# Side-chain substitutions in a minibinder against a bacterial globin

## The starting interface

The starting design was a helical minibinder of 94 residues directed at a bacterial globin.

Target sequence: MPTTQATYDDANLILRLFELRRDEKLRQAREWFAANFTAKTPQELMQIAPPGSQENAYVRMVVSYWEMAASLVTSGVLNQDLFFQSNGECLFVWERVRELVPGFRAVNKNPHSWHNLEIVGTAFVKWMESHGPEAYAGFQAMVHGTAAPRS

Starting design: DDDDDDDDEELEPLARRLLRAARAAARRSPPEIRRRLLYMLRHADDLDDLLALSSVVEVLSPDPEDIETAREFDRAVLAGYARKLARRLRRLAS

Here is the predicted structure of the unmutated complex.
Amino acid sequence: MPTTQATYDDANLILRLFELRRDEKLRQAREWFAANFTAKTPQELMQIAPPGSQENAYVRMVVSYWEMAASLVTSGVLNQDLFFQSNGECLFVWERVRELVPGFRAVNKNPHSWHNLEIVGTAFVKWMESHGPEAYAGFQAMVHGTAAPRS
Amino acid sequence: DDDDDDDDEELEPLARRLLRAARAAARRSPPEIRRRLLYMLRHADDLDDLLALSSVVEVLSPDPEDIETAREFDRAVLAGYARKLARRLRRLAS
Repeated sequence: MPTTQATYDDANLILRLFELRRDEKLRQAREWFAANFTAKTPQELMQIAPPGSQENAYVRMVVSYWEMAASLVTSGVLNQDLFFQSNGECLFVWERVRELVPGFRAVNKNPHSWHNLEIVGTAFVKWMESHGPEAYAGFQAMVHGTAAPRS
Repeated sequence: DDDDDDDDEELEPLARRLLRAARAAARRSPPEIRRRLLYMLRHADDLDDLLALSSVVEVLSPDPEDIETAREFDRAVLAGYARKLARRLRRLAS
């Protein structure tokens, strides 16, 4: 249940976030991430996106975009319910990175890496579950591709 | 064509109504919001974009009929999602 009503300012921020992610390089990164990023450990991350590679840049672009968007939600600047309704890709990205987070933080010795994305992603899961138990399960199956045995 | 194609055909009339509702909301919005909403309308090209559009229409529109169109679109997308999950579970069970 929403705690506050979304305003014109919130809608304007959602529209701005849409514009920002239409940047040509970010669109390429988002396409690559959706198709290819399945790393769950730092070792897998090193293999798929080694430092200095284009793939590493793509991961950083995608995750930093959603970390920034999430920070607007955690700070209270952007209405959380409207964000969840309009930015499903945030949960997609969180689902893809959530298992990597502990190892990523340990290797980088930064316990706060992707802090806002974690907070918002966790709340997003609860928000999806509040719409029915099958909503989140269906989303997870889509993200992980569990219906297609060989990829 | 399979159930995925049928889902897209059922969504097309709703998507067209949603686009009309979004254009109406843009005309009634302040210039900055109007420009950005028209930008989203021009560049929306998948279901995620249309879900973002419907969410914004629900906030911006003063017209109850257009708000209901946005909600109807959201429900239709969720229904298609559930059908896709059911098909995947059947394939895994075989």

All structures and binding outcomes described here were computed, not measured.

Binder helix 2 lay along the target helix running from Y8 to R22, meeting the nonpolar L15 and F18 and the polar N12, R16, E19 and R22. Binder helix 3 covered target residues from A6 to F18 and reached across to target L82, Q85 and S86. Each design was compared with the parent sequence, the best one at that point. All substitutions were in the binder.

## Helix 3 and the polar contacts of helix 2

The first design combined L60F and R88H. L60 had rested against target Y8 and A11, with a backbone hydrogen bond to Y8, while R88 had grazed target A141. The prediction flagged a large affinity loss. No reliable bound arrangement emerged. The phenyl ring may have been too bulky for its site, but the substitutions were not tested separately.

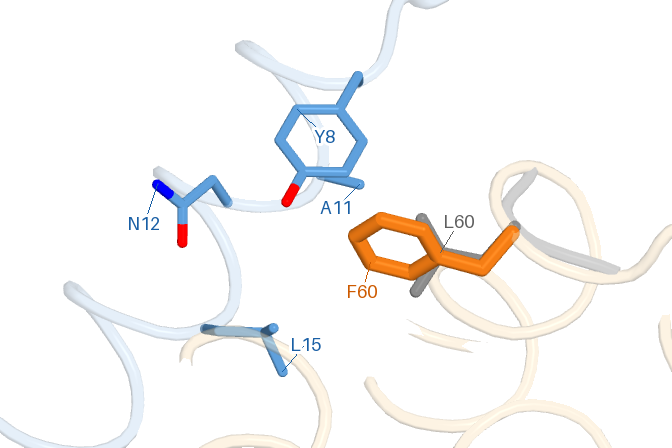
L60F beside target Y8, A11, N12 and L15, with the old side chain gray, the new one orange and target residues blue, as in all close-ups. Throughout, dashed lines are the polar contacts of just the one model drawn; the discussion ignores those that don't recur across predictions.

A52T replaced an alanine lying against target S86. The design was predicted to bind better than the parent sequence and took its place. Threonine kept the contact and added a hydrogen bond to the backbone of target S86, a plausible source of the gain, since alanine has no side-chain donor.

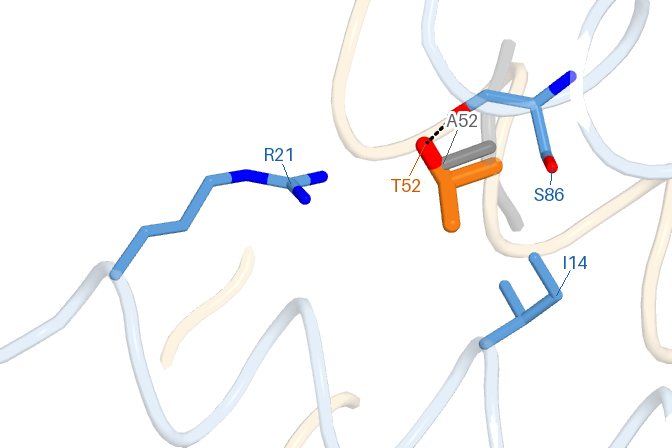
A52T with target I14, R21 and S86.

R35N, L37K and A44L were introduced together. R35 had begun in a salt bridge with target E19, L37 had contacted target L15, and A44 had brushed target F18. Modelled association was strongly disfavored relative to the parent sequence. The complex could not be placed with confidence. A charged lysine beside a nonpolar leucine was one possible cause, and removal of the arginine another.

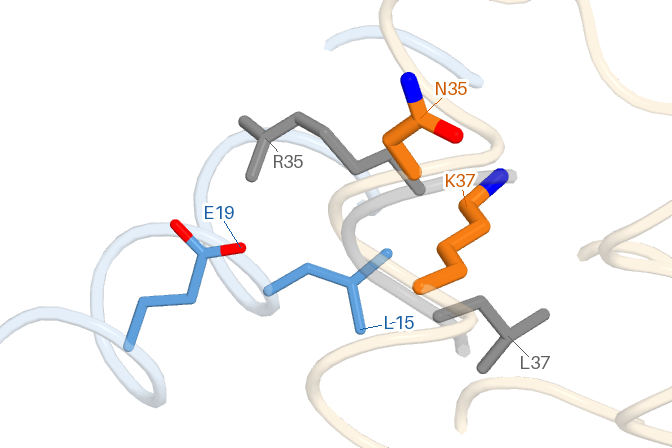
L37K and R35N, laid onto the earlier design's pose, with target L15 and E19.

The next design carried P30I, Y39H and H43L. P30 had touched target Y8, Y39 had spanned target F18, E19 and R22, and H43 had met target F18. These substitutions were predicted to reduce affinity sharply. L43 still reached target F18, but I30 made no lasting contact and H39 only skimmed target E19. Loss of the broad tyrosine contact probably contributed.

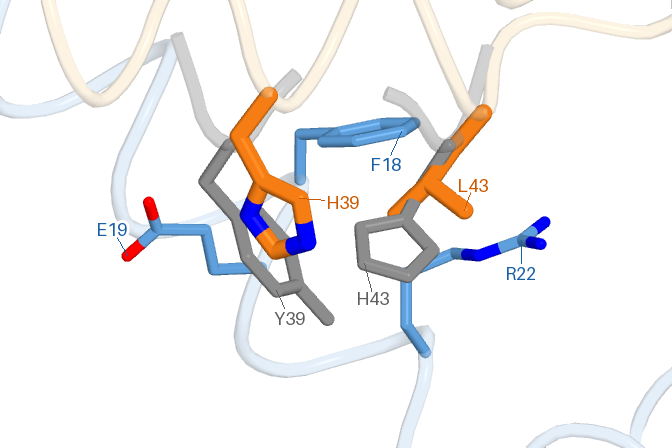
H43L and Y39H with target F18, E19 and R22.

P30S, R36N and D45E followed. P30 had touched target Y8, and D45 had paired with target R22. R36 had contacted target L15, hydrogen-bonded to target N12 and formed a salt bridge with target E19, while lying against the like-charged target R16. The prediction indicated an affinity gain, and all three substitutions entered the parent sequence. N36 kept only the contacts with target N12 and L15, S30 made no stable contact, and the longer E45 bridged both target R22 and R27. Relief of charge repulsion or the added salt bridge could have accounted for the gain.

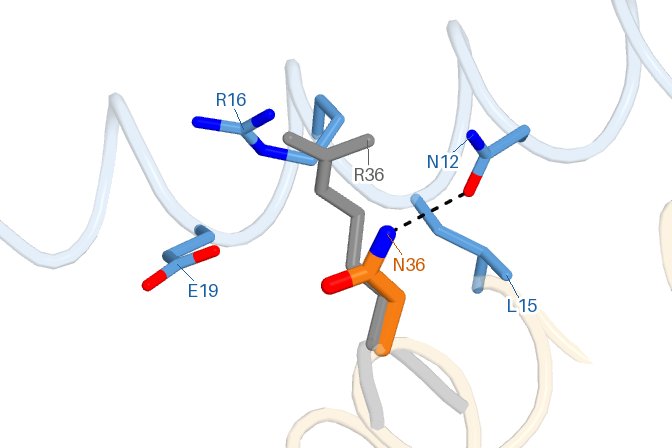
R36N with target N12, L15, R16 and E19.

## The nonpolar faces of helices 2 and 3

I33V shortened a side chain that lay against target Y8 and N12. Its predicted binding was on par with the parent sequence, which was retained. Valine reached both target residues, suggesting that isoleucine's extra carbon was dispensable.

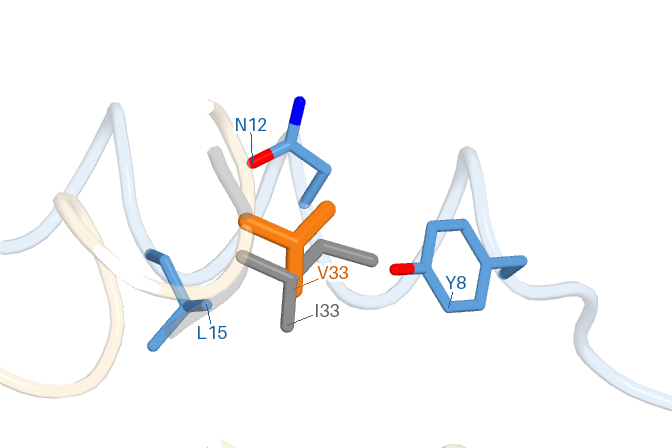
I33V with target Y8, N12 and L15.

L37M altered a leucine in contact with target L15. Computed association matched that of the parent sequence, and the substitution was not kept. Methionine made the same contact, as might be expected of a flexible nonpolar side chain of similar size.

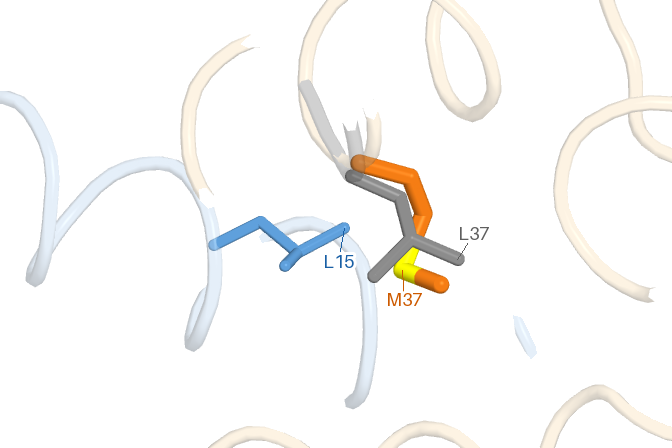
L37M with target L15.

L37F and M40Y placed aromatic rings at two positions facing target L15, the second of which also met target F18. The pair was predicted to reduce affinity greatly. Both rings kept these partners, while binder S55 lost contact with target S86. The contacts explained little, although one or both rings may have been too bulky to seat well.

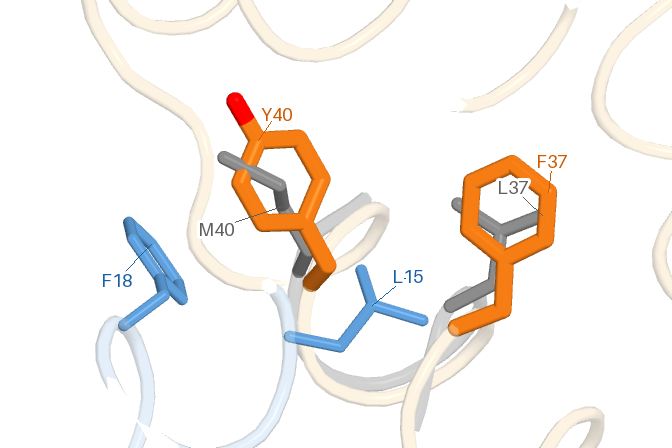
M40Y and L37F with target L15 and F18.

L60A truncated the leucine covering target Y8 and A11. The modelling pointed to a large affinity loss. Alanine still touched target Y8 but fell short of A11, probably leaving a nonpolar patch underfilled.

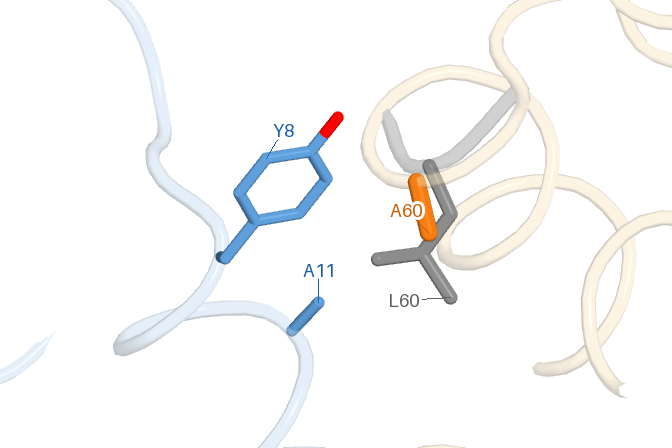
L60A with target Y8 and A11.

Y39G removed the ring lying across target F18, E19 and R22. The design was predicted to be a far poorer binder than the parent sequence. Glycine held none of these contacts. This single substitution suggested that the tyrosine's large surface mattered, although glycine's low helix propensity may have added to the loss.

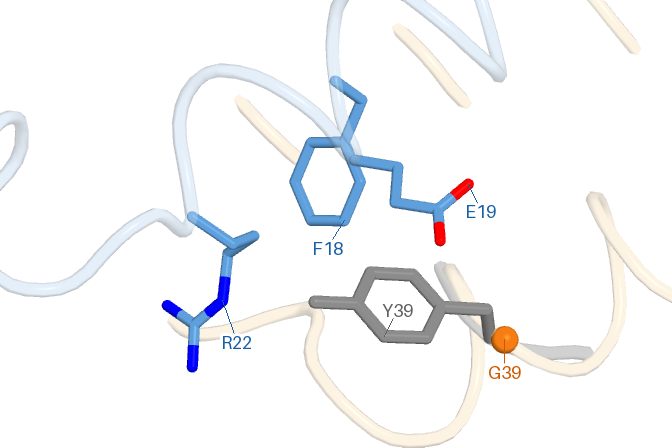
Y39G with target F18, E19 and R22.

## The central helices and their flanks

M40V was paired with D74M. M40 had contacted target L15 and F18, whereas D74, in helix 4, had no persistent target partner. Predicted association was favored over the parent sequence, and both substitutions were carried forward. V40 kept both contacts, and M74 settled against target W127 and H131. Binder T52 shifted to target F18 and lost its hydrogen bond to target S86, so that bond appeared dispensable here. Methionine suits aromatic neighbors better than aspartate does, but its contribution could not be separated from that of valine.

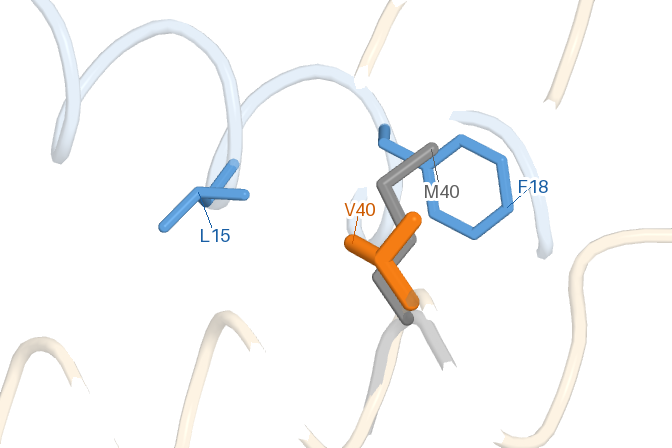
M40V with target L15 and F18.

E9D shortened an acidic residue in helix 1 that did not engage the target. It was predicted to preserve affinity and was not adopted. Aspartate likewise stayed clear of the interface while conserving the charge.

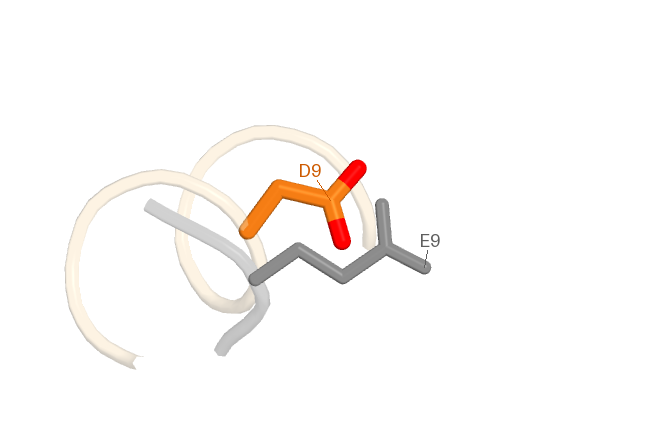
E9D, with no target residue close enough to be drawn.

Y39N was combined with L51M. Y39 had covered target F18, E19 and R22, and L51 had only brushed target Q85 and S86. The prediction flagged a large drop in affinity. M51 made fuller contact with target Q85, but N39 merely grazed target F18 and E19. As with histidine and glycine, the smaller residue probably could not replace the tyrosine's surface.

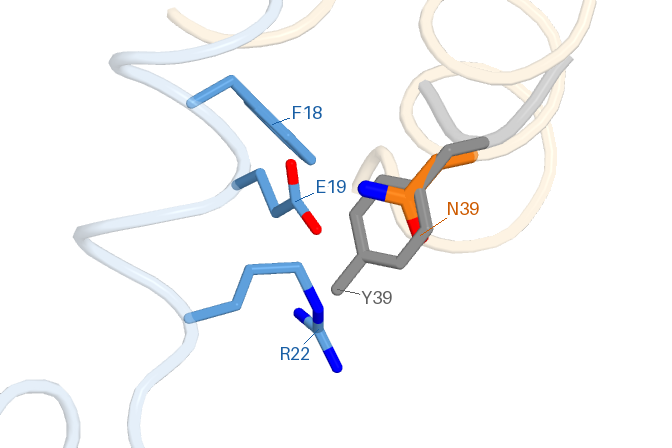
Y39N with target F18, E19 and R22.

I33Y enlarged the side chain facing target Y8 and N12. The design was expected to bind far less well than the parent sequence. Tyrosine touched the same residues, while binder S55 lost contact with target Q85. Since valine had been tolerated, excess bulk was a plausible cause, though the contacts did not establish it.

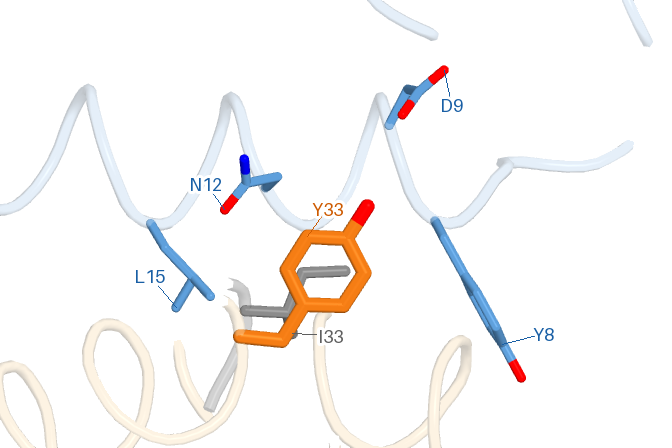
I33Y with target Y8, D9, N12 and L15.

V56A trimmed a valine seated against target A11, I14 and L15. Modelled association was about level with the parent sequence, which stayed in place. Alanine retained only a marginal contact with target L15. New contacts from binder N36 to target R16 and binder L51 to target S86 may have compensated, but the reason for this tolerance was unclear.

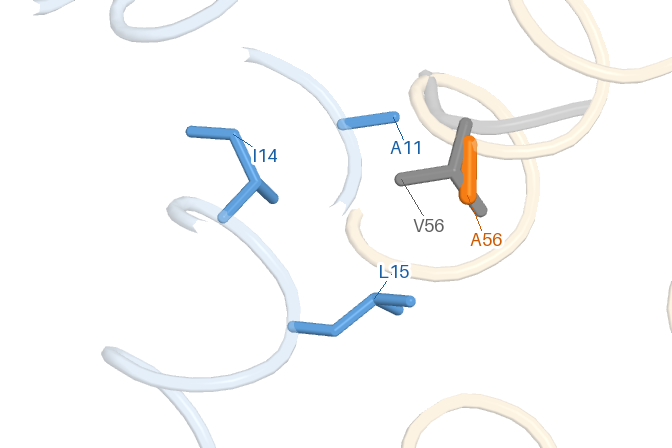
V56A with target A11, I14 and L15.

Another design combined A44L, V59T and A82Q. A44 had skimmed target F18, V59 had nestled among target A6, T7, A11 and L82, and A82 had met target E134. The set was predicted to reduce affinity. L44 made no consistent contact, Q82 additionally reached target A135, and T59 lost target T7 and L82. Placing a hydroxyl in the largely nonpolar site around position 59 may have been the main cost.

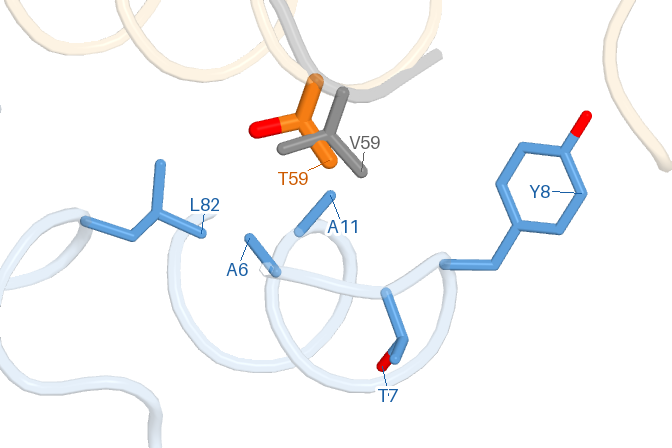
V59T with target A6, T7, Y8, A11 and L82.

P13E was introduced with the reversions N36R and T52A. P13 had been clear of the target, N36 had hydrogen-bonded to target N12 and touched target L15, and T52 had leaned on target F18. The prediction indicated an affinity loss. E13 stayed unengaged, A52 made only glancing contacts, and R36 regained both its salt bridge with target E19 and its proximity to target R16. Binder V40 lost target L15, and binder H43 lost target F18 and R22. Renewed repulsion or looser packing could have been responsible.

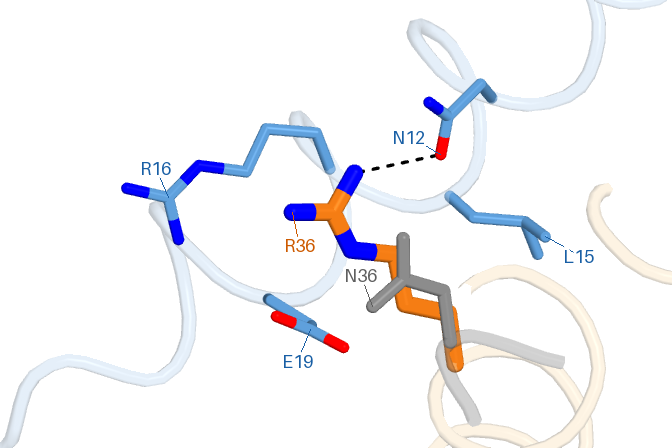
N36R with target N12, L15, R16 and E19.

## The complete interface

The best design carried P30S, R36N, M40V, D45E, A52T and D74M. It was predicted to bind far better than the starting design, with a confidently modelled interface.

Final design: DDDDDDDDEELEPLARRLLRAARAAARRSSPEIRRNLLYVLRHAEDLDDLLTLSSVVEVLSPDPEDIETAREFMRAVLAGYARKLARRLRRLAS

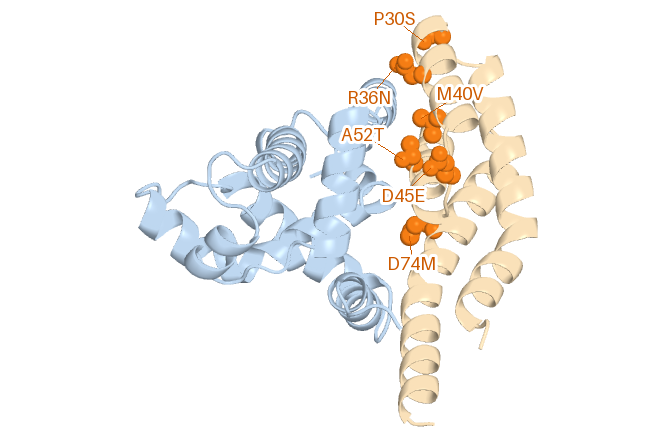
The final complex, with the target pale blue, the binder pale orange and side chains that differ from the start shown as orange spheres.

The predictions favored aliphatic packing along target Y8, A11, L15 and F18, with an aromatic side chain spanning target F18, E19 and R22. In the binder, this meant tyrosine at 39, leucine at 60, isoleucine or valine at 33, and leucine or methionine at 37. Position 56 tolerated alanine, and threonine was preferred to alanine at 52.

Evidence from combined substitutions more tentatively favored valine at 40 and 59, neutral asparagine at 36 near target N12 and R16, glutamate at 45 facing target R27, and methionine at 74. There, helix 4 extended the interface, with binder M74, L78 and Y81 covering target W127, M128, H131, G138 and F139.

The clearest changes to avoid were stripping the side chain at 39, shrinking it at 60 and placing tyrosine at 33. Rings at 37, 40 or 60, lysine at 37 and threonine at 59 also appeared only in designs predicted to bind less well, although none was tested alone.